# Nanobody substitutions against a DUF192 domain protein

The target is a DUF192 domain-containing protein from Chloroflexota, and the binder is a nanobody (VHH). The predicted site combines a helix carrying Phe26, Phe27, Leu30 and Arg31 with loops that contribute Met34, Phe35, His60, Leu62, Trp88 and Pro90. It is largely greasy and aromatic, with exposed backbone and a few charges, notably Arg31 and Asp56. Every structure and every binding effect described here is computed; none is measured.

Target sequence: MLRKIEISVNYQPLENPILAIYCDTFFCRLRGFMFRHEISHDEGLLLVQNRDSKADSSIHMLAVFMDLAIVWIDSNFSVVDVVLAKSWHPAYFPSHPARYTLEIHPDRISDFKVGDKVSFNEI

Starting nanobody, the first reference: QVQLQESGGGLVQAGGSLRLSCAASAALSDINVVGWYRQAPGKERAAAAAAGFDGETAAADSVKGRFTISRDNAKNTVYLQMNSLKPEDTAVYYCAAVLISRPGLVYWGQGTQVTVSS

Predicted structure:
Amino acid sequence: MLRKIEISVNYQPLENPILAIYCDTFFCRLRGFMFRHEISHDEGLLLVQNRDSKADSSIHMLAVFMDLAIVWIDSNFSVVDVVLAKSWHPAYFPSHPARYTLEIHPDRISDFKVGDKVSFNEI
Amino acid sequence: QVQLQESGGGLVQAGGSLRLSCAASAALSDINVVGWYRQAPGKERAAAAAAGFDGETAAADSVKGRFTISRDNAKNTVYLQMNSLKPEDTAVYYCAAVLISRPGLVYWGQGTQVTVSS
């Protein structure tokens, strides 16, 4: 619920850490970043589903006032898709099934590419 | 699955007001977020306002202070109060909703025309 994790990519900590809320509860996933106008450079939200799915891991941007970088990660901890999601745009879908959806500052999009392995390290 | 039906559009003079309604076939408690988008001729569909499951509301910057979204849970209806209307507010207004159960699926109404004359 209020768990935080640090993201590592290809078994290396990021030079500038991303600290994400581990969002594995219904209401956490429901709220997301709605009604937010800003996101800090090191801030993140990891939406956690029960299984790999395109539908379950898809997102909407209604009432999100800032752009987000979206990183989809499968059950094997591989990045399967990365997009820049624009404020208020209706929906974005991963190109492959994902269990985790990482929402972060747009400038962090270059920290991830399809095929990267990620780790979630509890803080 | 939800059906959305807009009403309340029409012709109005600049400076006037209209209230749009969006009747939902599902209880509003099943809706994560409901909002209004608008599409002016030759333009892309743009955001106007949204209301979340927890009662928080917001309007897009272009209409902030003039448009207010509200909900009537008993009637499963969402309203858009539009005040101080300008000719540039002329558009088809669409209700949009995302169900709690389907986070990436946006349901759209058929739209209602609002025309603001100078």
């Amino acid at each position: 619920m209020l768990r935080k994790i640090e993201i590592s990519v290809n078994y290396q900590p990021l030079e500038n850490p991303i600290l994400a809320i581990y969002c594995d509860t219904f209401f956490c996933r429901l709220r997301g970043f709605m009604f937010r106008h800003e996101i800090s450079h090191d801030e993140g939200l990891l939406l956690v589903q029960n299984r790999d799915s395109k539908a379950d891991s898809s997102i909407h941007m209604l009432a999100v006032f800032m752009d987000l970088a979206i990183v989809w990660i499968d059950s094997n901890f591989s990045v399967v898709d990365v997009v820049l999601a624009k404020s208020w745009h209706p929906a974005y879908f991963p190109s492959h099934p994902a269990r985790y959806t990482l929402e972060i500052h747009p400038d962090r999009i270059s920290d991830f590419k399809v095929g990267d392995k990620v780790s979630f390290n509890e803080i | 699955q939800v059906q959305l039906q807009e009403s309340g559009g029409g012709l109005v003079q600049a400076g006037g007001s209209l209230r749009l309604s969006c009747a939902a076939s599902a209880a509003l408690s099943d809706i994560n977020v409901v909002g209004w988008y608008r599409q002016a001729p030759g333009k892309e569909r743009a955001a106007a306002a949204a209301a979340g499951f927890d009662g928080e509301t917001a309007a897009a910057d272009s209409v902030k202070g003039r448009f207010t979204i509200s909900r009537d849970n008993a009637k499963n209806t969402v309203y858009l109060q539009m005040n101080s209307l300008k000719p540039e507010d002329t558009a088809v207004y669409y209700c949009a909703a995302v169900l709690i159960s389907r986070p990436g699926l946006v349901y759209w109404g058929q739209g209602t025309q609002v025309t603001v004359s100078s």

Numbering runs sequentially along each chain and does not follow an antibody scheme. In the starting model, nanobody CDR2 lies over target Phe27, Leu30, Arg31 and Phe35, while CDR3 reaches Phe26, His60, Leu62 and Pro90. Each candidate below is compared with the reference, meaning the best design so far.

## 1. Phe53Trp

Nanobody Phe53, in CDR2, rests against target Phe27, Leu30, Arg31 and Met34. The substitution exchanges one large aromatic side chain for a larger one.

Predicted affinity is essentially unchanged, and the reference stays as it is. Trp53 keeps its contacts with Phe27 and Leu30 but loses those with Arg31 and Met34. Probably either aromatic ring satisfies this greasy patch, with the extra size bringing no clear benefit.

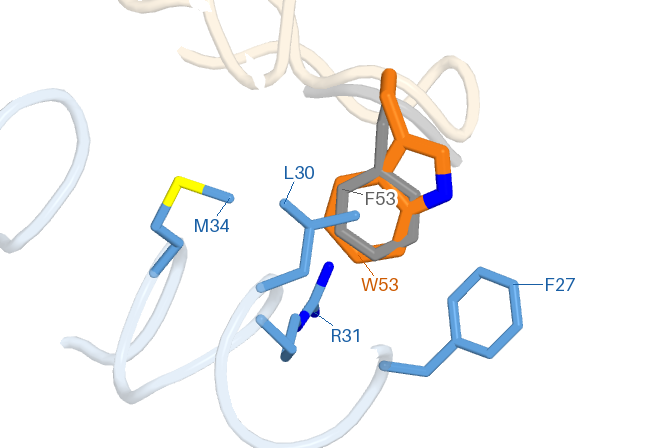
Close-up of nanobody Phe53Trp near target Phe27, Leu30, Arg31 and Met34, with the old side chain gray, the new one orange and the target residues blue. Here and below, any dashes link polar atoms that lie close in one sampled model; the discussion ignores those that don't recur across predictions.

## 2. Val34Ala

Val34 belongs to CDR1 but has no steady contact with the target. The substitution trims its side chain to a single methyl group.

In silico, the candidate performs on a par with the reference, which is retained. Ala34 makes no steady target contact either, so the small effect probably reflects a position that has little direct part in binding.

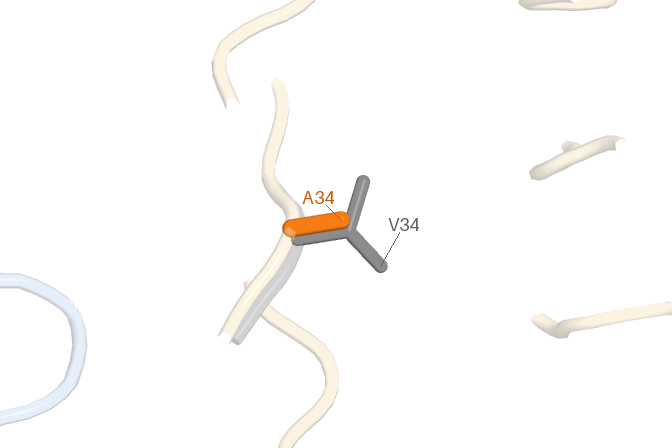
Close-up of nanobody Val34Ala, where no target residue is close enough to be drawn.

## 3. Gly52Gln and Val98Phe

This candidate changes two loops. In CDR2, Gly52 makes only slight contact with target Phe35; in CDR3, Val98 sits against His60 and Leu62.

The pair is expected to enhance affinity and becomes the new reference. Gln52 hydrogen-bonds to Arg31 and to the backbone of Leu30, and also touches Met34 and Phe35. Phe98 keeps His60 and Leu62 and adds Pro90. Asn32 loses its hydrogen bonds to His60 and the Leu30 backbone, so the gain has a cost. Larger side chains that fill more of the surface may explain the result, but the two contributions cannot be separated.

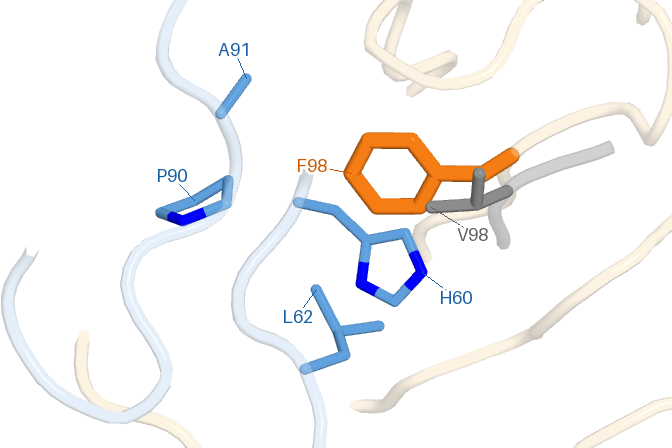
Close-up of nanobody Val98Phe near target His60, Leu62, Pro90 and Ala91.

## 4. Leu105Arg and Val106Phe

Both substitutions fall late in CDR3. In the reference, neither Leu105 nor Val106 holds a steady contact with the target.

The candidate underperforms the reference in silico and is set aside. Phe106 gains contacts with Leu62 and Pro90, while Arg105 finds no steady partner. Meanwhile, nanobody Phe98 loses those same two target residues. One likely reading is that two bulky aromatics compete for one patch, although the paired design leaves the share of Arg105 unknown.

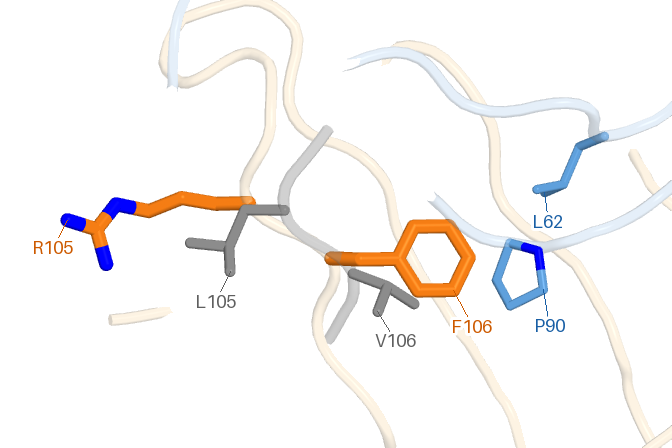
Close-up of nanobody Val106Phe and Leu105Arg near target Leu62 and Pro90.

## 5. Arg102Gly and Leu105Arg

Leu105Arg appears again, now alongside Arg102Gly, also in CDR3. Neither original residue has a steady target contact.

This combination is computed to be favorable and is carried forward as the reference. Gly102 brushes Ala55, and Arg105 still lacks a steady contact. Around them, Phe98 gives up Leu62 and Pro90 but gains Ile59, Val106 now meets Pro90, and Pro103 loses Asp56. The direct contacts do not explain the improvement; a resettled CDR3 is a possibility, and neither substitution can claim the credit.

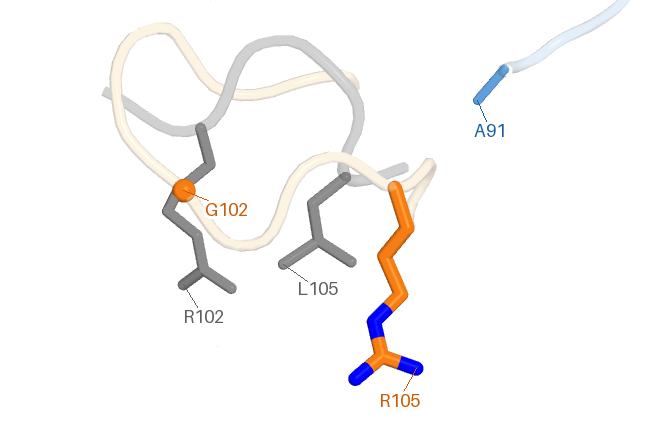
Close-up of nanobody Leu105Arg and Arg102Gly near target Ala91.

## 6. Gln52Glu

Gln52 in CDR2 hydrogen-bonds to target Arg31 and the Leu30 backbone, and touches Met34 and Phe35. The substitution keeps nearly the same size but introduces a negative charge.

Predicted affinity falls sharply, so the reference keeps Gln52. Glu52 forms a salt bridge with Arg31 and still touches Met34 and Phe35, but its hydrogen bond to the Leu30 backbone is gone. That loss may outweigh the attraction between opposite charges.

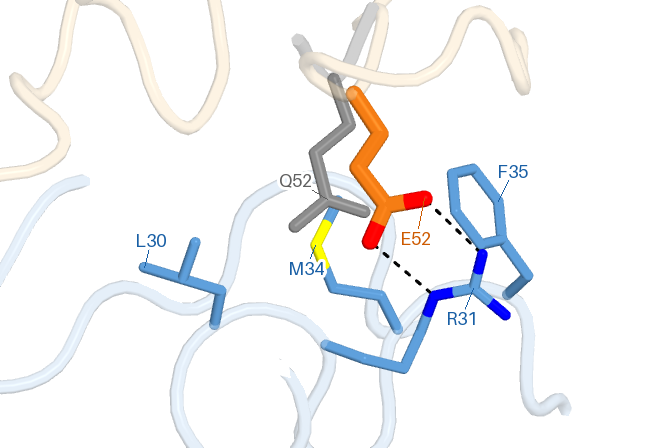
Close-up of nanobody Gln52Glu near target Leu30, Arg31, Met34 and Phe35.

## 7. Asn32Asp

Asn32, in CDR1, lies against target Leu30. Here its neutral amide is replaced by an acid of similar size.

The substitution is expected to reduce affinity by a large margin, and the reference stands. Asp32 still touches Leu30, but elsewhere Gln52 loses its hydrogen bond to the Leu30 backbone and Val33 loses His60. Phe98 regains Leu62 and Pro90, without rescuing the score. A likely factor is the cost of placing a negative charge beside a greasy residue.

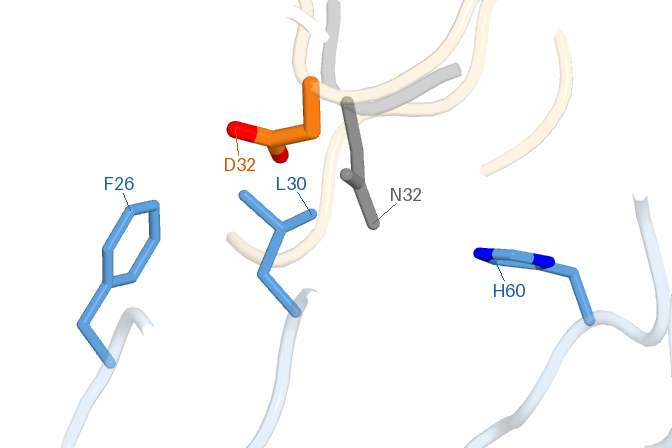
Close-up of nanobody Asn32Asp near target Phe26, Leu30 and His60.

## 8. Gly104Ser

Gly104 in CDR3 makes light contact with target Ala55, Ser58, Ala91 and Phe93. Serine adds a small polar side chain.

Despite the modest change, the candidate is computed to be strongly unfavorable and is not adopted. Ser104 actually gains a hydrogen bond to the Ala55 backbone and a contact with Ser58. The contacts therefore do not account for the drop; perhaps this tight spot has little room for any side chain.

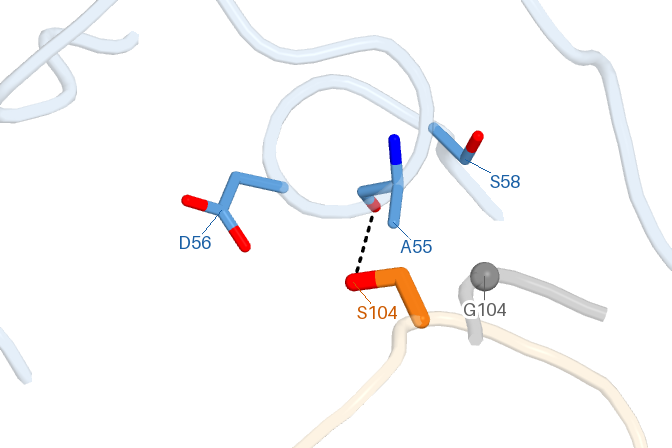
Close-up of nanobody Gly104Ser near target Ala55, Asp56 and Ser58.

## 9. Ala50Ser and Phe53Trp

Two CDR2 residues change together. Ala50 sits against target Leu62 and Trp88, and Phe53 against Phe27 and Leu30.

In silico, this candidate falls far behind the reference, which is unchanged. Its predicted complex is too uncertain for new contacts to be read. Phe53Trp alone was close to neutral in the starting design, so suspicion leans toward the polar hydroxyl of Ser50 in a greasy pocket. The reference has changed since then, however, and the pair does not prove it.

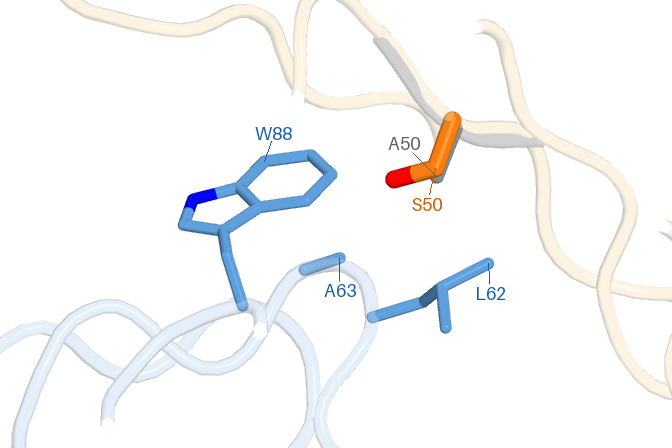
Close-up of nanobody Ala50Ser laid onto the earlier design's pose, near target Leu62, Ala63 and Trp88.

## 10. Gln52Leu and Ile100Tyr

Gln52 again provides hydrogen bonds to Arg31 and the Leu30 backbone, while Ile100 in CDR3 touches Phe26 and Leu30. This candidate makes position 52 greasy and position 100 larger and aromatic.

A steep fall in predicted affinity follows, and neither substitution is kept. Leu52 touches Phe27, Leu30, Met34 and Phe35 but cannot replace the hydrogen bonds. Tyr100 exchanges Leu30 for Arg29, and Asp54 loses its salt bridge with Arg31. The lost polar contacts probably matter, though the effects of the two changes remain entangled.

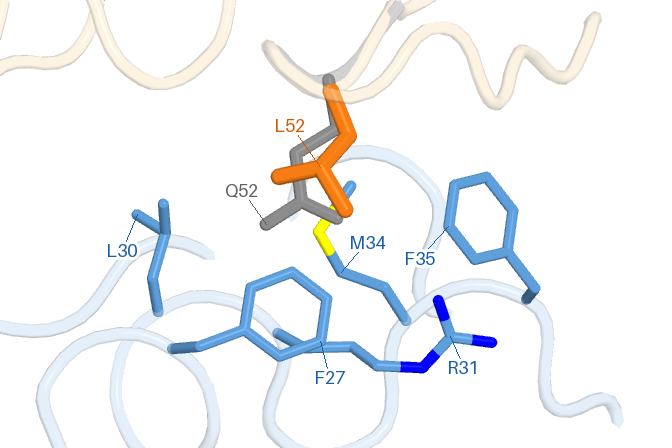
Close-up of nanobody Gln52Leu near target Phe27, Leu30, Arg31, Met34 and Phe35.

## 11. Glu56Gly

Glu56 in CDR2 rests on target Phe35 in the reference. The substitution removes its whole side chain, including the negative charge.

The candidate underperforms in silico, and Glu56 remains. Gly56 grazes Phe35 and offers little else. The simplest inference is that losing the side chain gives up useful contact surface.

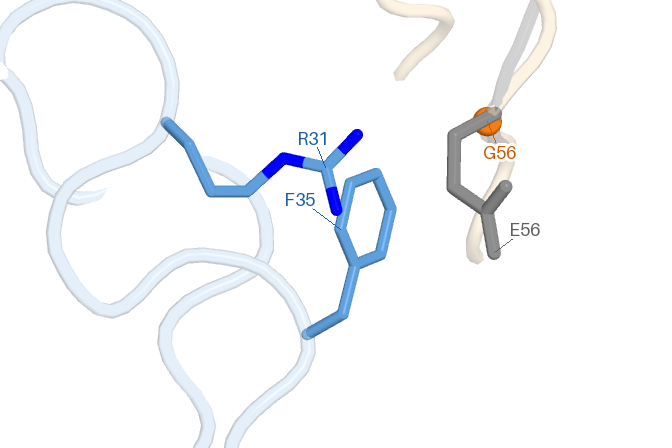
Close-up of nanobody Glu56Gly near target Arg31 and Phe35.

## 12. Phe98Leu and Ile100Ser

Both changes shrink CDR3 side chains. Phe98 touches target Ile59 and His60, and Ile100 touches Phe26 and Leu30.

Together they are expected to reduce affinity greatly, so the reference is retained. Leu98 keeps only His60 and Ser100 only Phe26. A new hydrogen bond from the Gly104 backbone to Ser58 does not compensate. Reduced greasy contact is the likely reason, but its division between the two positions is unknown.

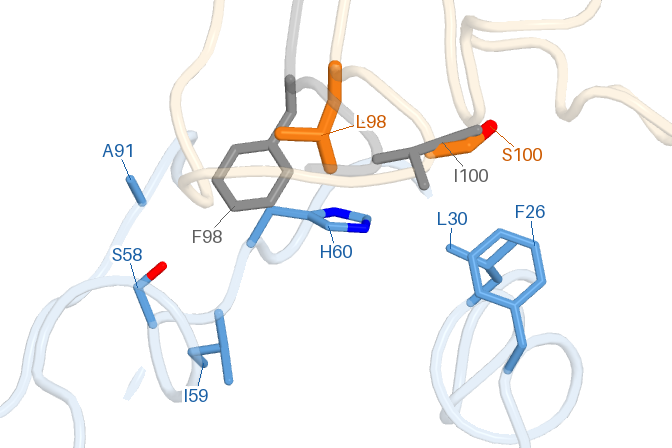
Close-up of nanobody Phe98Leu and Ile100Ser near target Phe26, Leu30, Ser58, Ile59, His60 and Ala91.

## 13. Val106Phe

This substitution was seen earlier beside Leu105Arg; now it stands alone, in a reference that already carries Gly102 and Arg105. Val106 touches target Pro90.

Predicted affinity rises, and Phe106 enters the reference. The new ring contacts Pro90 and Ala91. Phe98 adds Ser58, Asn32 regains its hydrogen bond to the Leu30 backbone, and Glu56 forms a salt bridge with Arg31. The larger greasy surface probably helps, and here Phe106 does not cost Phe98 its place.

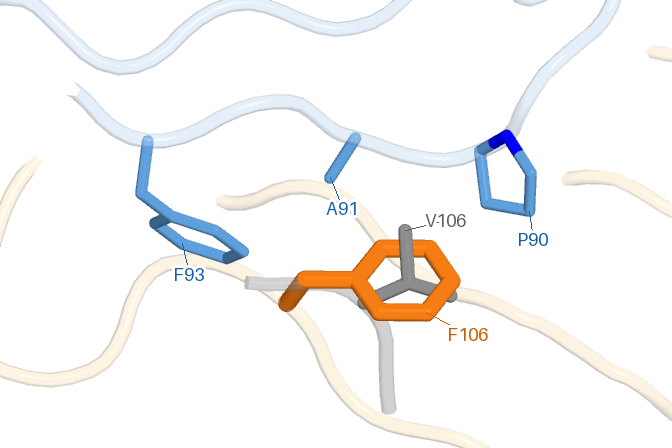
Close-up of nanobody Val106Phe near target Pro90, Ala91 and Phe93.

## 14. Thr57Ile and Arg105Asn

Thr57 in CDR2 only grazes target Phe35. Arg105, by contrast, now touches Ala55 and hydrogen-bonds to the backbones of Ala55 and Asp56.

The pair is computed to be highly unfavorable, leaving the reference intact. Ile57 still only grazes Phe35, while Asn105 keeps just the hydrogen bond to the Ala55 backbone. Asn32 also loses its hydrogen bond to Leu30. The shorter reach of Asn105 is a plausible cause, but Ile57 may contribute.

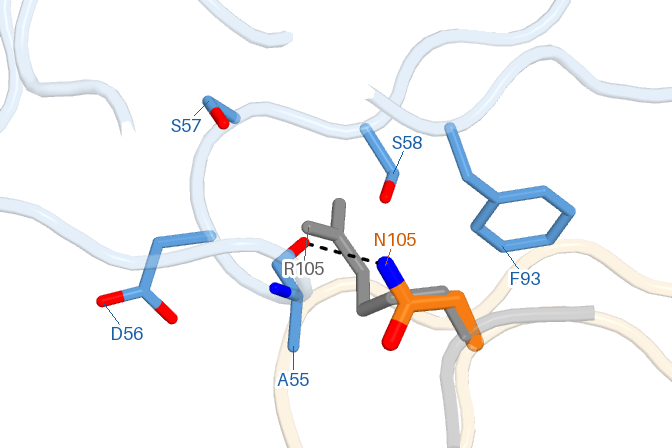
Close-up of nanobody Arg105Asn near target Ala55, Asp56, Ser57, Ser58 and Phe93.

## 15. Asp54Ile and Thr57Val

Asp54 in CDR2 forms a salt bridge with target Arg31, and Thr57 lies lightly near Phe35. Both are replaced by greasy, branched residues.

Predicted affinity drops steeply, and the candidate is dropped. The model gives no reliable placement from which to read new contacts. Isoleucine cannot form a salt bridge with Arg31, which may be important, but Thr57Val was not tested separately.

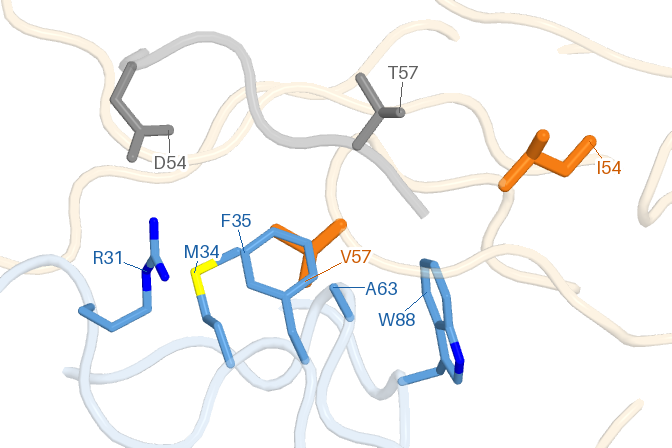
Close-up of nanobody Asp54Ile and Thr57Val laid onto the earlier design's pose, near target Arg31, Met34, Phe35, Ala63 and Trp88.

## 16. Phe98Asn

Phe98 touches target Ser58, Ile59, His60 and Ala91. The substitution places a smaller, polar amide at this CDR3 position.

The candidate is expected to reduce affinity, and Phe98 stays. Asn98 scarcely meets His60. Phe106 shifts onto His60 and Leu62, yet Asn32 loses its hydrogen bond to Leu30 and Glu56 its salt bridge with Arg31. Loss of the aromatic surface is the likely reason.

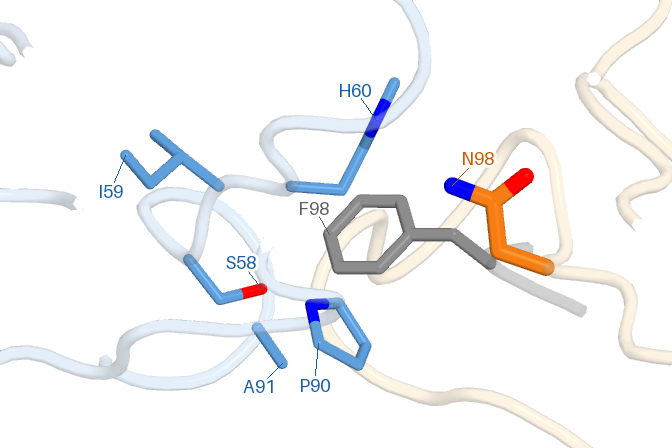
Close-up of nanobody Phe98Asn near target Ser58, Ile59, His60, Pro90 and Ala91.

## Final design

The best design is the reference set by Val106Phe. It carries Gly52Gln, Val98Phe, Arg102Gly, Leu105Arg and Val106Phe, and its predicted affinity is far above that of the starting nanobody.

Final sequence: QVQLQESGGGLVQAGGSLRLSCAASAALSDINVVGWYRQAPGKERAAAAAAQFDGETAAADSVKGRFTISRDNAKNTVYLQMNSLKPEDTAVYYCAAFLISGPGRFYWGQGTQVTVSS

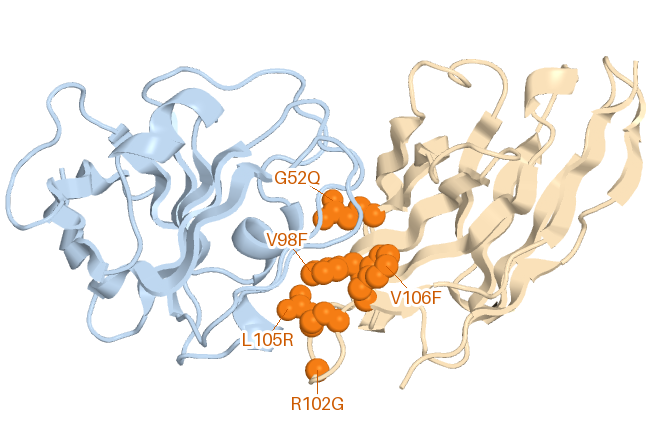
The whole final complex, with the target pale blue, the nanobody pale orange and the side chains that differ from the start shown as orange spheres.

## What this target wants from a binder

The predictions favor a nanobody that covers the greasy surface while meeting Arg31 and the exposed backbone with well-chosen polar groups. In CDR3, position 98 favors a large aromatic: Phe98 outperforms Asn in a clean comparison, and Leu does poorly in a pair. Phe106 helps beside Pro90 and Ala91, but only in the later CDR3 setting, so its neighbors matter. Ile100 suits Phe26 and Leu30, although its replacements were tested only in pairs.

In CDR2, position 53 accepts Phe or Trp in the starting design. Position 52 favors neutral, hydrogen-bonding Gln; Glu is clearly unfavorable, and Leu fails alongside another change. Glu56 is worth keeping, and Asp54 probably is too, given its salt bridge with Arg31. Ala50 appears best left small and greasy, with the same caution about paired evidence.

Asn32 should stay neutral, and Gly104 should stay glycine. Arg105 looks useful once it reaches the backbones of Ala55 and Asp56, though no single substitution isolates its value. Val33, Tyr37, Ala47 and Trp108 also line the modelled interface but remain untested. Above all, the predictions advise against adding negative charge at positions 32 or 52, trimming the CDR3 aromatics, or assuming that an extra contact means tighter binding.